The starting design is an 87-residue minibinder against a CDGSH-type iron-binding zinc finger protein from Euzebya.

Target: MTRRTYATDEIEVGWDASLCIHTARCLKAAPEVFDVHRRPWIVPDAGSAEEVIGAVAKCPTGALTVRRIGNVDPAEALPEQPNVLLVPNGPLMIRGQVEIVQPDGTVVRRSSRVTLCRCGASENKPYCDASHRRIGFSTADEAPEPEPLPRVPEAERESPADCG

Starting design: SRKERLVRELEELFDRVDLRNITEEEKREMLRLIRELLREGLDERQVNPKITIFMILYGAFDPNIERVEIIDEGDRRVLRIYFRRRQ

Predicted starting complex, target first:
């Protein structure tokens, strides 16, 4: 596994290629900082620290990390308690302070985002490698039949809820 | 409210069960309540740690997960996922 770091005077960005599943969310969020057509492809000085932190937080697997240099507080806002999202037809996503521990008690990974295989087809277990999309993994039997809408249809809201 | 009632029901159920030795009936009931909570909009701050542990143990496809713990370290909680040695 190859992990690289990219730093300014204020922040340090880490990238672990073995965990990257190529969602391109970082490229979309901060195209001046993350650019696959450039070497190095990560240039943290090309954006503000807040822009970089925000873009890193969109990485689903924690392949991207960020810390503030000289600051013990997490750069990313984390939930007070670890939480889990069961992504429909997809992986299990964990947000919070997460440690991966070997049988001898050694912590081999500390991360604020960990995404685990649910489909069984990942070639990088325990981590998701997006194989759930390749094999058409379905979780339709995990969701109960929803109750009828209790009040008003969602379409009556004035928000741009269809911006996707 | 309905969400608060569902959370209380889950907490009571999770207080009774051993997540390492869960029965099929207990698993079904916990899954039913969790699915109802997901419909109500699960709030990260309201999630009982046992629910989080259950979702990892049930949801992750890796037979080498030995246990999951949530540990209080002062003003924060750390989730630890322990793996047994592969053969």
């Amino acid at each position: 596994m190859t992990r690289r770091t990219y730093a300014t005077d204020e922040i340090e960005v880490g990238w672990d290629a073995s965990l990257c599943i190529h969602t391109a969310r970082c490229l979309k969020a901060a195209p001046e900082v993350f650019d696959v057509h450039r070497r190095p492809w990560i240039v943290p000085d090309a954006g503000s620290a807040e822009e970089v932190i925000g873009a890193v937080a969109k990485c689903p697997t924690g392949a991207l990390t960020v810390r503030r240099i000289g600051n013990v507080d997490p750069a990313e806002a984390l939930p007070e308690q670890p939480n889990v999202l069961l992504v429909p037809n997809g992986p299990l996503m964990i947000r919070g302070q997460v440690e991966i521990v070997q049988p001898d008690g050694t912590v081999v990974r500390r991360s604020s985002r960990v995404t685990l295989c649910r489909c069984g087809a990942s070639e990088n277990k325990p981590y998701c490698d997006a194989s759930h999309r390749r094999i058409g993994f379905s979780t339709a039997d995990e969701a109960p039949e929803p109750e009828p809408l209790p009040r008003v249809p969602e379409a009556e809201r004035e928000s741009p809820a269809d911006c996707g | 409210s309905r969400k608060e009632r569902l959370v209380r029901e889950l907490e009571e159920l999770f207080d009774r069960v051993d997540l390492r030795n869960i029965t099929e009936e207990e698993k079904r009931e916990m899954l039913r309540l969790i699915r109802e909570l997901l419909r109500e909009g699960l709030d990260e701050r309201q999630v009982n740690p046992k629910i989080t542990i259950f979702m990892i143990l049930y949801g992750a496809f890796d037979p080498n997960i030995e246990r999951v713990e949530i540990i209080d370290e002062g003003d924060r909680r750390v989730l630890r996922i322990y793996f047994r040695r592969r053969q």

The binder's second strand pairs with the target backbone from Gln97 to Val101, while its third helix rests on target Val84, Leu86, Ile94 and Leu116. All structures and binding outcomes here come from computation, not experiment. Substitutions are always in the binder, and the starting design is the first lead.

## Variant 1

What follows from arginine in place of Lys27, alanine in place of Leu31, glutamine in place of Gly59 and asparagine in place of Asp62? The first two lack steady contacts; Gly59 grazes target Leu92 and Arg118, and Asp62 grazes Lys125 and Pro126.

Prediction: The variant ranks better and becomes the current lead. Gln59 meets target Leu86 and Asn62 rests on Pro126, but no single substitution can be credited.

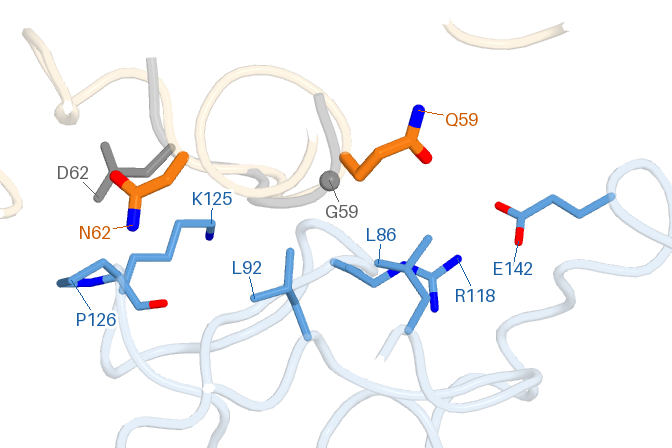
Gln59 and Asn62 near target Leu86 and Pro126, with old side chains gray, new ones orange and target residues blue. Throughout, dashed lines are the polar contacts of just the one model drawn; some don't hold up in repeat predictions, and the text doesn't count them.

## Variant 2

How does the lead fare with serine in place of Glu44, leucine in place of Thr52 and glycine in place of Pro63? Glu44 skims target Val84 and Leu85, Thr52 touches Val84, and Pro63 has no steady partner.

Prediction: It is predicted to bind better, and all three carry forward. Ser44 hydrogen-bonds to the target backbone at Val84 and Leu86, and Leu52 covers Pro82 through Val84. Either may help secure this stretch.

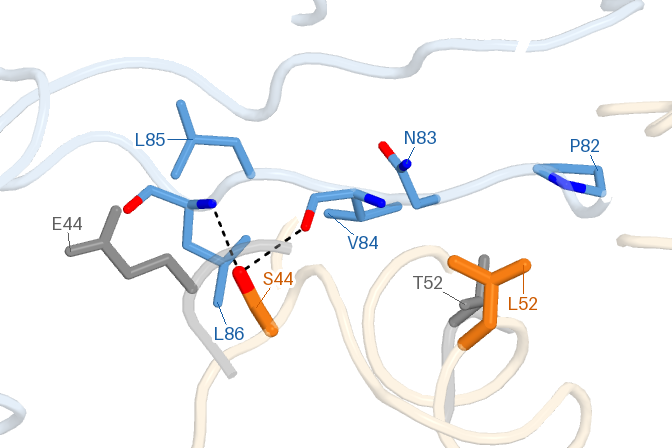
Leu52 and Ser44 beside target Pro82 through Leu86.

## Variant 3

What about glutamate in place of Arg39, lysine in place of Arg45 and proline in place of Ile81? Arg39 contacts target Asp141 and Glu142, Arg45 lies along Asn83 through Leu85, and Ile81 pairs with the Glu99 and Val101 backbone while touching Ile100.

Prediction: The variant ranks far worse, with no reliable placement. Proline lacks the amide hydrogen for strand pairing, and glutamate would face acidic residues; either could be responsible.

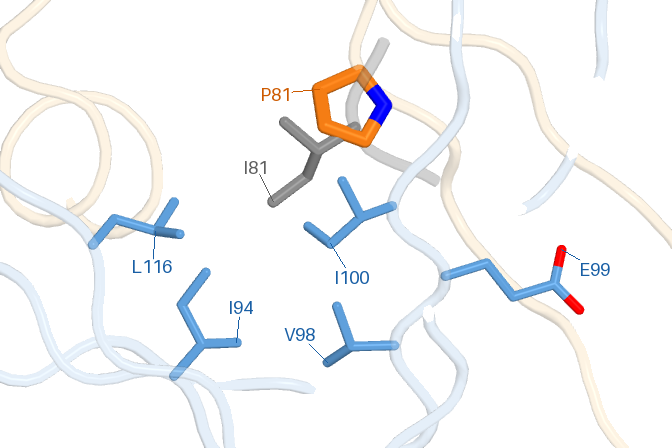
Pro81 near target Val98 through Ile100, overlaid on the lead's pose.

## Variant 4

Ile56 sits against target Val84 and Ile94. What does leucine in its place do?

Prediction: The substitution is predicted to be neutral, so the lead stays. Leu56 only brushes target Leu86 and Leu92, suggesting that the exact fit matters little.

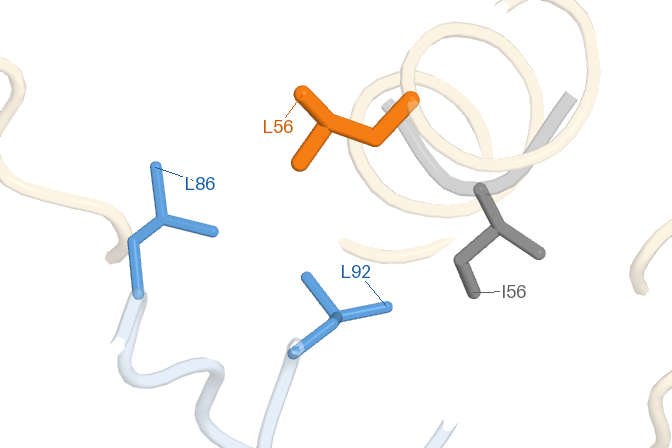
Leu56 near target Leu86 and Leu92, with the old binder overlaid on the new pose.

## Variant 5

What comes of alanine in place of Gly41, valine in place of Phe83 and methionine in place of Arg85? Gly41 grazes target Pro144, Phe83 contacts Leu116 and Pro126 and pairs with Val101, and Arg85 has no steady partner.

Prediction: A weaker binder is expected, and the pose shifts. Met85 reaches target Gln102. Val83 keeps the pairing and touches Ile100, but leaves Leu116 and Pro126, so the missing ring is a plausible cause.

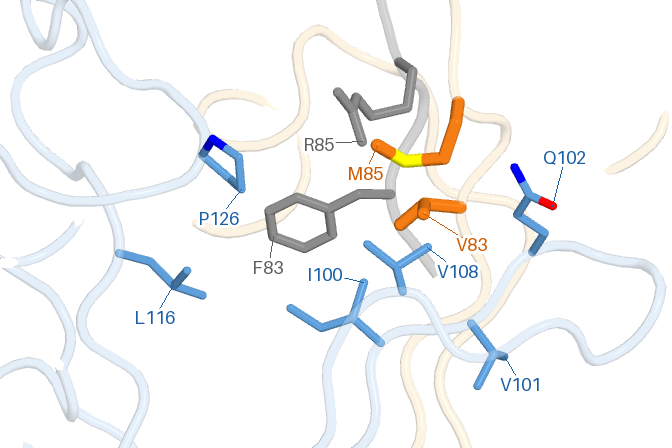
Val83 and Met85 near target Ile100, Gln102, Leu116 and Pro126.

## Variant 6

What happens with aspartate in place of Ser44, glutamate in place of both Arg45 and Arg77, and glycine in place of Gln59? Ser44 and Arg45 hold target Asn83 through Leu86, Arg77 hydrogen-bonds to Gln81, and Gln59 now only skims Leu86 and nearby residues.

Prediction: It ranks about the same and is not kept. Positions 44 and 45 lose their contacts, perhaps offset as Glu77 pairs with the target's Glu80 backbone and binder Tyr58 reaches target Leu86 and Glu142.

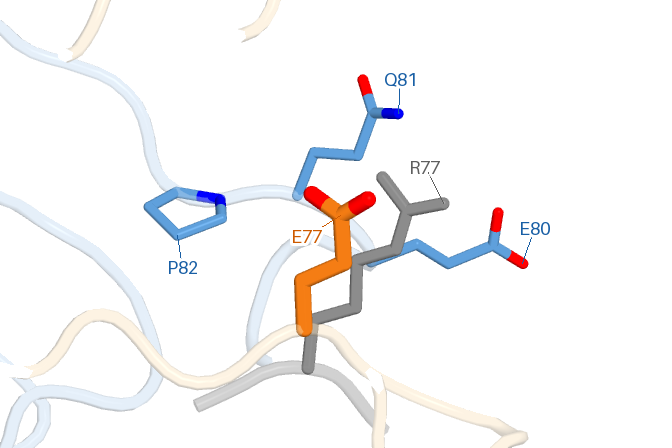
Glu77 beside target Glu80, Gln81 and Pro82.

## Variant 7

Binder Leu52 covers target Pro82 through Val84, Arg77 bonds to Gln81, and Ile81 touches Ile100. What of histidine in place of Leu52, tyrosine in place of Arg77 and lysine in place of Ile81?

Prediction: The variant is predicted to bind far worse, without a dependable pose. Polar groups at two largely nonpolar contacts may be costly, though their effects cannot be separated.

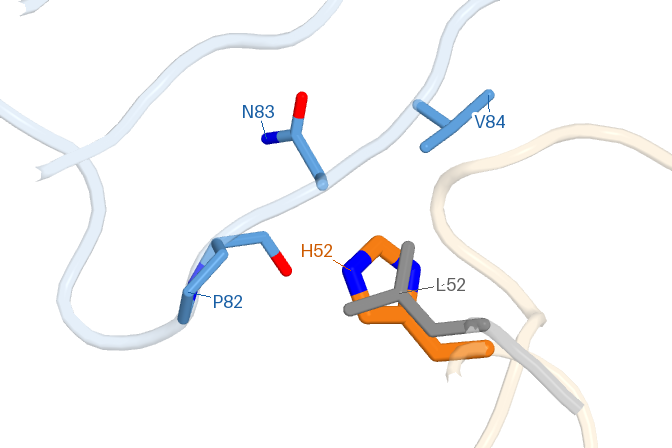
His52 near target Pro82 through Val84, overlaid on the lead's pose.

## Variant 8

What results from phenylalanine in place of Met55, methionine in place of Phe61, lysine in place of Val78 and serine in place of Leu79? Met55 touches target Leu86, and Phe61 meets Cys117, Gly120 and Lys125. Val78 and Leu79 lie along Gln97 and Glu99, with Leu79 also reaching Pro82 and Ile94.

Prediction: The combination is predicted to be strongly deleterious, leaving no trustworthy pose. Losing nonpolar packing along the strand is one possible cause.

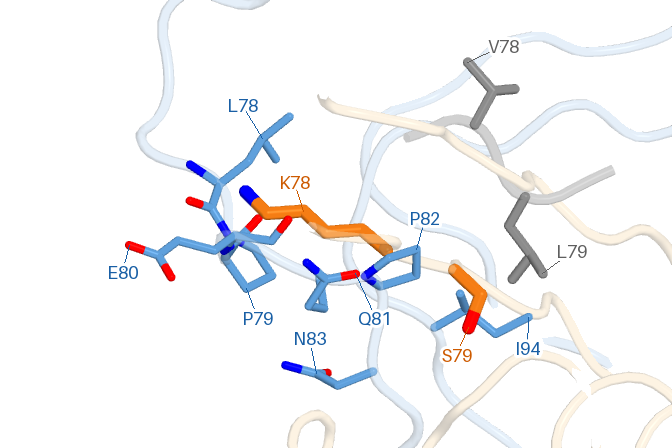
Ser79 and Lys78 near target Pro82 and Ile94, overlaid on the lead's pose.

## Variant 9

Tyr82 rests on target Val101. How does phenylalanine in its place compare?

Prediction: It ranks level with the lead, which stays. The ring still meets target Val101, so the hydroxyl seems dispensable.

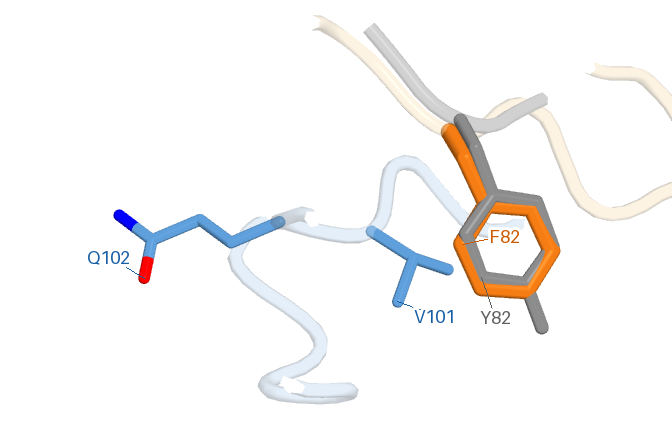
Phe82 beside target Val101 and Gln102.

## Variant 10

Gln59 lightly touches target Leu86, Leu92, Arg118 and Glu142. What does glycine in its place do alone?

Prediction: This reversion is predicted to be beneficial and gives the new lead. Binder Tyr58 now lies against target Leu86 and hydrogen-bonds to Glu142, as in variant 6, probably because glycine leaves room. Variant 1 may therefore have advanced despite its glutamine.

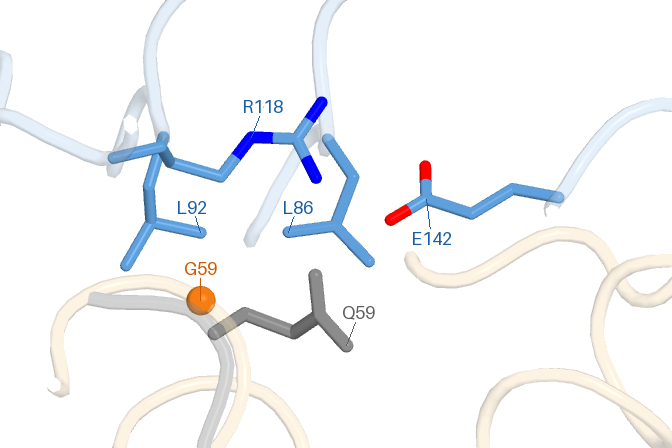
Gly59 near target Leu86, Leu92, Arg118 and Glu142.

## Variant 11

Leu79 contacts target Pro82 and Ile94 and pairs with Gln97 and Glu99. What about arginine in its place?

Prediction: The variant is expected to be a weaker binder. Arg79 keeps the pairing and target Pro82 but loses Ile94, suggesting that this site prefers a nonpolar side chain.

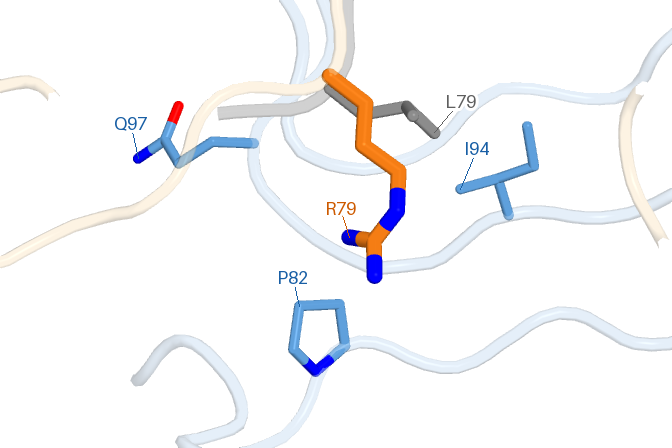
Arg79 near target Pro82, Ile94 and Gln97.

## Variant 12

In the current lead, Ile56 touches target Val84. How does valine in its place fare?

Prediction: It is predicted to bind about equally and is set aside. Val56 meets target Leu92 while binder Met55 picks up Val84, which may compensate.

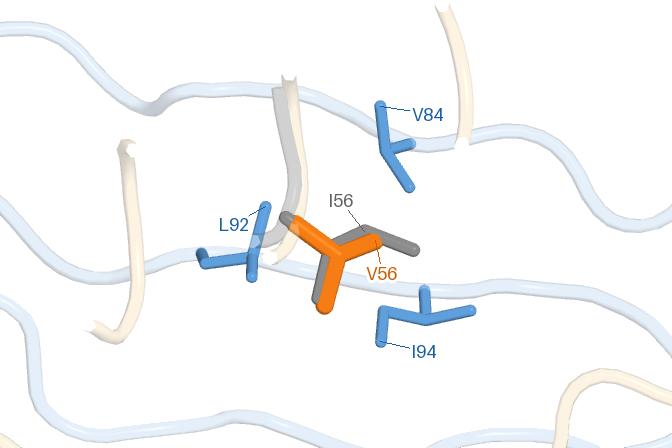
Val56 among target Val84, Leu92 and Ile94.

## Variant 13

Val78 lies across target Gln97 and Glu99. What does isoleucine in its place do?

Prediction: The effect is predicted to be neutral, and the lead stands. Ile78 keeps both contacts, as might be expected of another branched residue suited to strands.

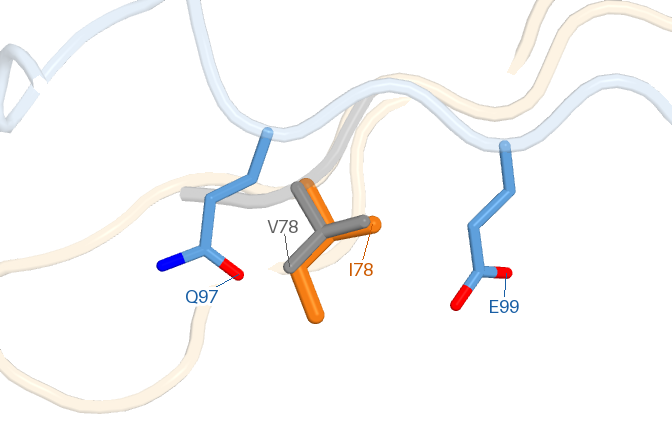
Ile78 against target Gln97 and Glu99.

## Variant 14

What follows from phenylalanine in place of Tyr58, leucine in place of Gly63, alanine in place of Ile81 and isoleucine in place of Arg85? Tyr58 holds target Leu86 and Glu142, and Ile81 touches Ile100. Gly63 grazes Cys117, Lys125 and Pro126, and Arg85 grazes Gln102.

Prediction: It ranks about the same and is not adopted. Phe58 keeps its packing without the hydrogen bond, and Ala81 keeps only the strand pairing. Leu63 and Ile85 both settle on target Pro126, possibly balancing those losses.

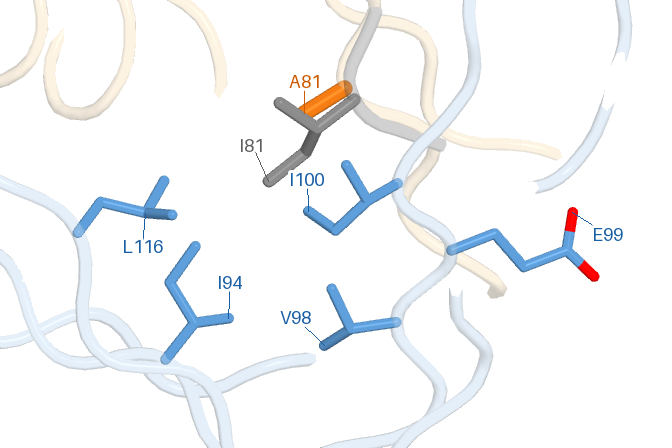
Ala81 opposite target Val98 through Ile100.

## Variant 15

What about leucine in place of Tyr58, isoleucine in place of Val78, methionine in place of Arg80 and lysine in place of Tyr82? Tyr58 holds target Leu86 and Glu142, Val78 touches Gln97 and Glu99, Arg80 forms a salt bridge with Glu99, and both Arg80 and Tyr82 touch Val101.

Prediction: The variant is predicted to bind worse, although Lys82 gains a hydrogen bond to the target's Pro103 backbone. Leu58 has no steady contact and Met80 cannot form the salt bridge. Both are likelier causes than Ile78, which was neutral alone.

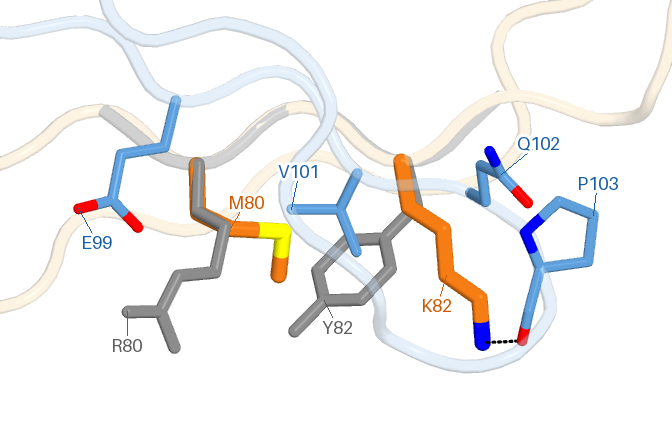
Lys82 and Met80 near target Glu99 and Val101 through Pro103.

## Variant 16

Leu52 rests on target Asn83 and Val84. How does isoleucine in its place compare?

Prediction: The ranking is essentially unchanged, and leucine stays. Ile52 merely skims this stretch, but binder Met55 gains target Val84, perhaps making up the difference.

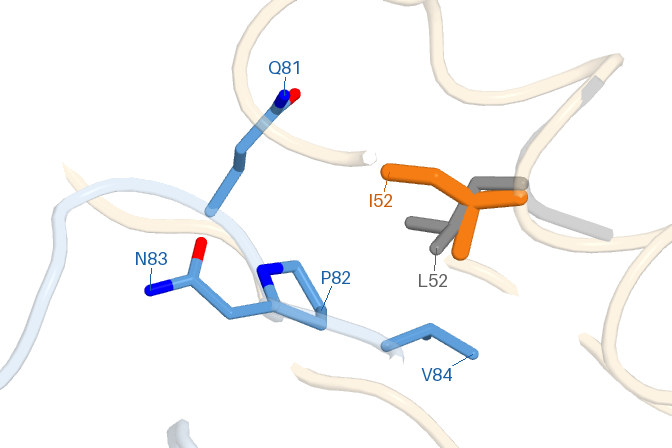
Ile52 beside target Gln81 through Val84.

## Variant 17

What comes of leucine in place of Ile51, valine in place of Ile56 and isoleucine in place of Val78? Ile51 has no steady partner, Ile56 touches target Val84, and Val78 touches Gln97 and Glu99.

Prediction: The set is predicted to be neutral and is not kept. Leu51 stays out of contact, while Val56 and Ile78 repeat the contacts they made singly.

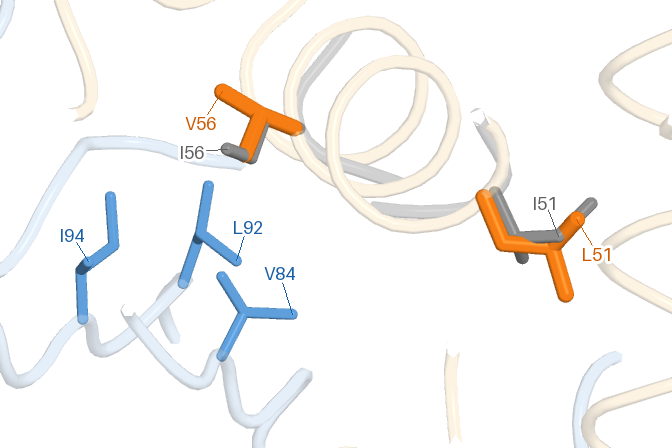
Val56 and Leu51, shown with target Val84, Leu92 and Ile94.

## What the target wants

Variant 10 is the best design, ranking far better than the start with a confidently modelled interface. It carries Arg27, Ala31, Ser44, Leu52, Asn62 and Gly63.

Final design: SRKERLVRELEELFDRVDLRNITEEERREMARLIRELLREGLDSRQVNPKILIFMILYGAFNGNIERVEIIDEGDRRVLRIYFRRRQ

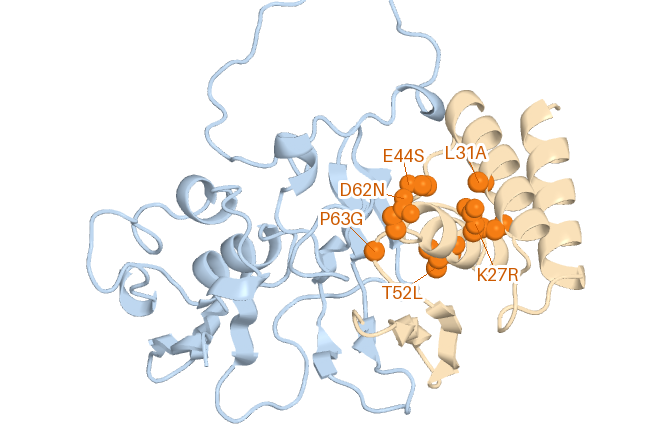
The final complex, with target pale blue, binder pale orange and side chains that differ from the start as orange spheres.

The predictions favor a binder strand paired with target Gln97 through Val101, with nonpolar Leu79 against target Pro82 and Ile94. Less certainly, since they changed only in groups, they favor a large nonpolar residue at binder position 83 and arginine at 80, facing target Glu99.

Along target Asn83 through Leu86, they favor a small hydrogen-bonding residue at binder position 44, an aliphatic one at 52, and a ring at 58 with glycine beside it at 59. Similar side chains appear interchangeable at binder positions 56, 78 and 82.

They argue against arginine at binder position 79 and glutamine at 59. Proline or lysine at 81, and an acid at 39 facing target Asp141 and Glu142, are also suspect, though each appeared only alongside other substitutions.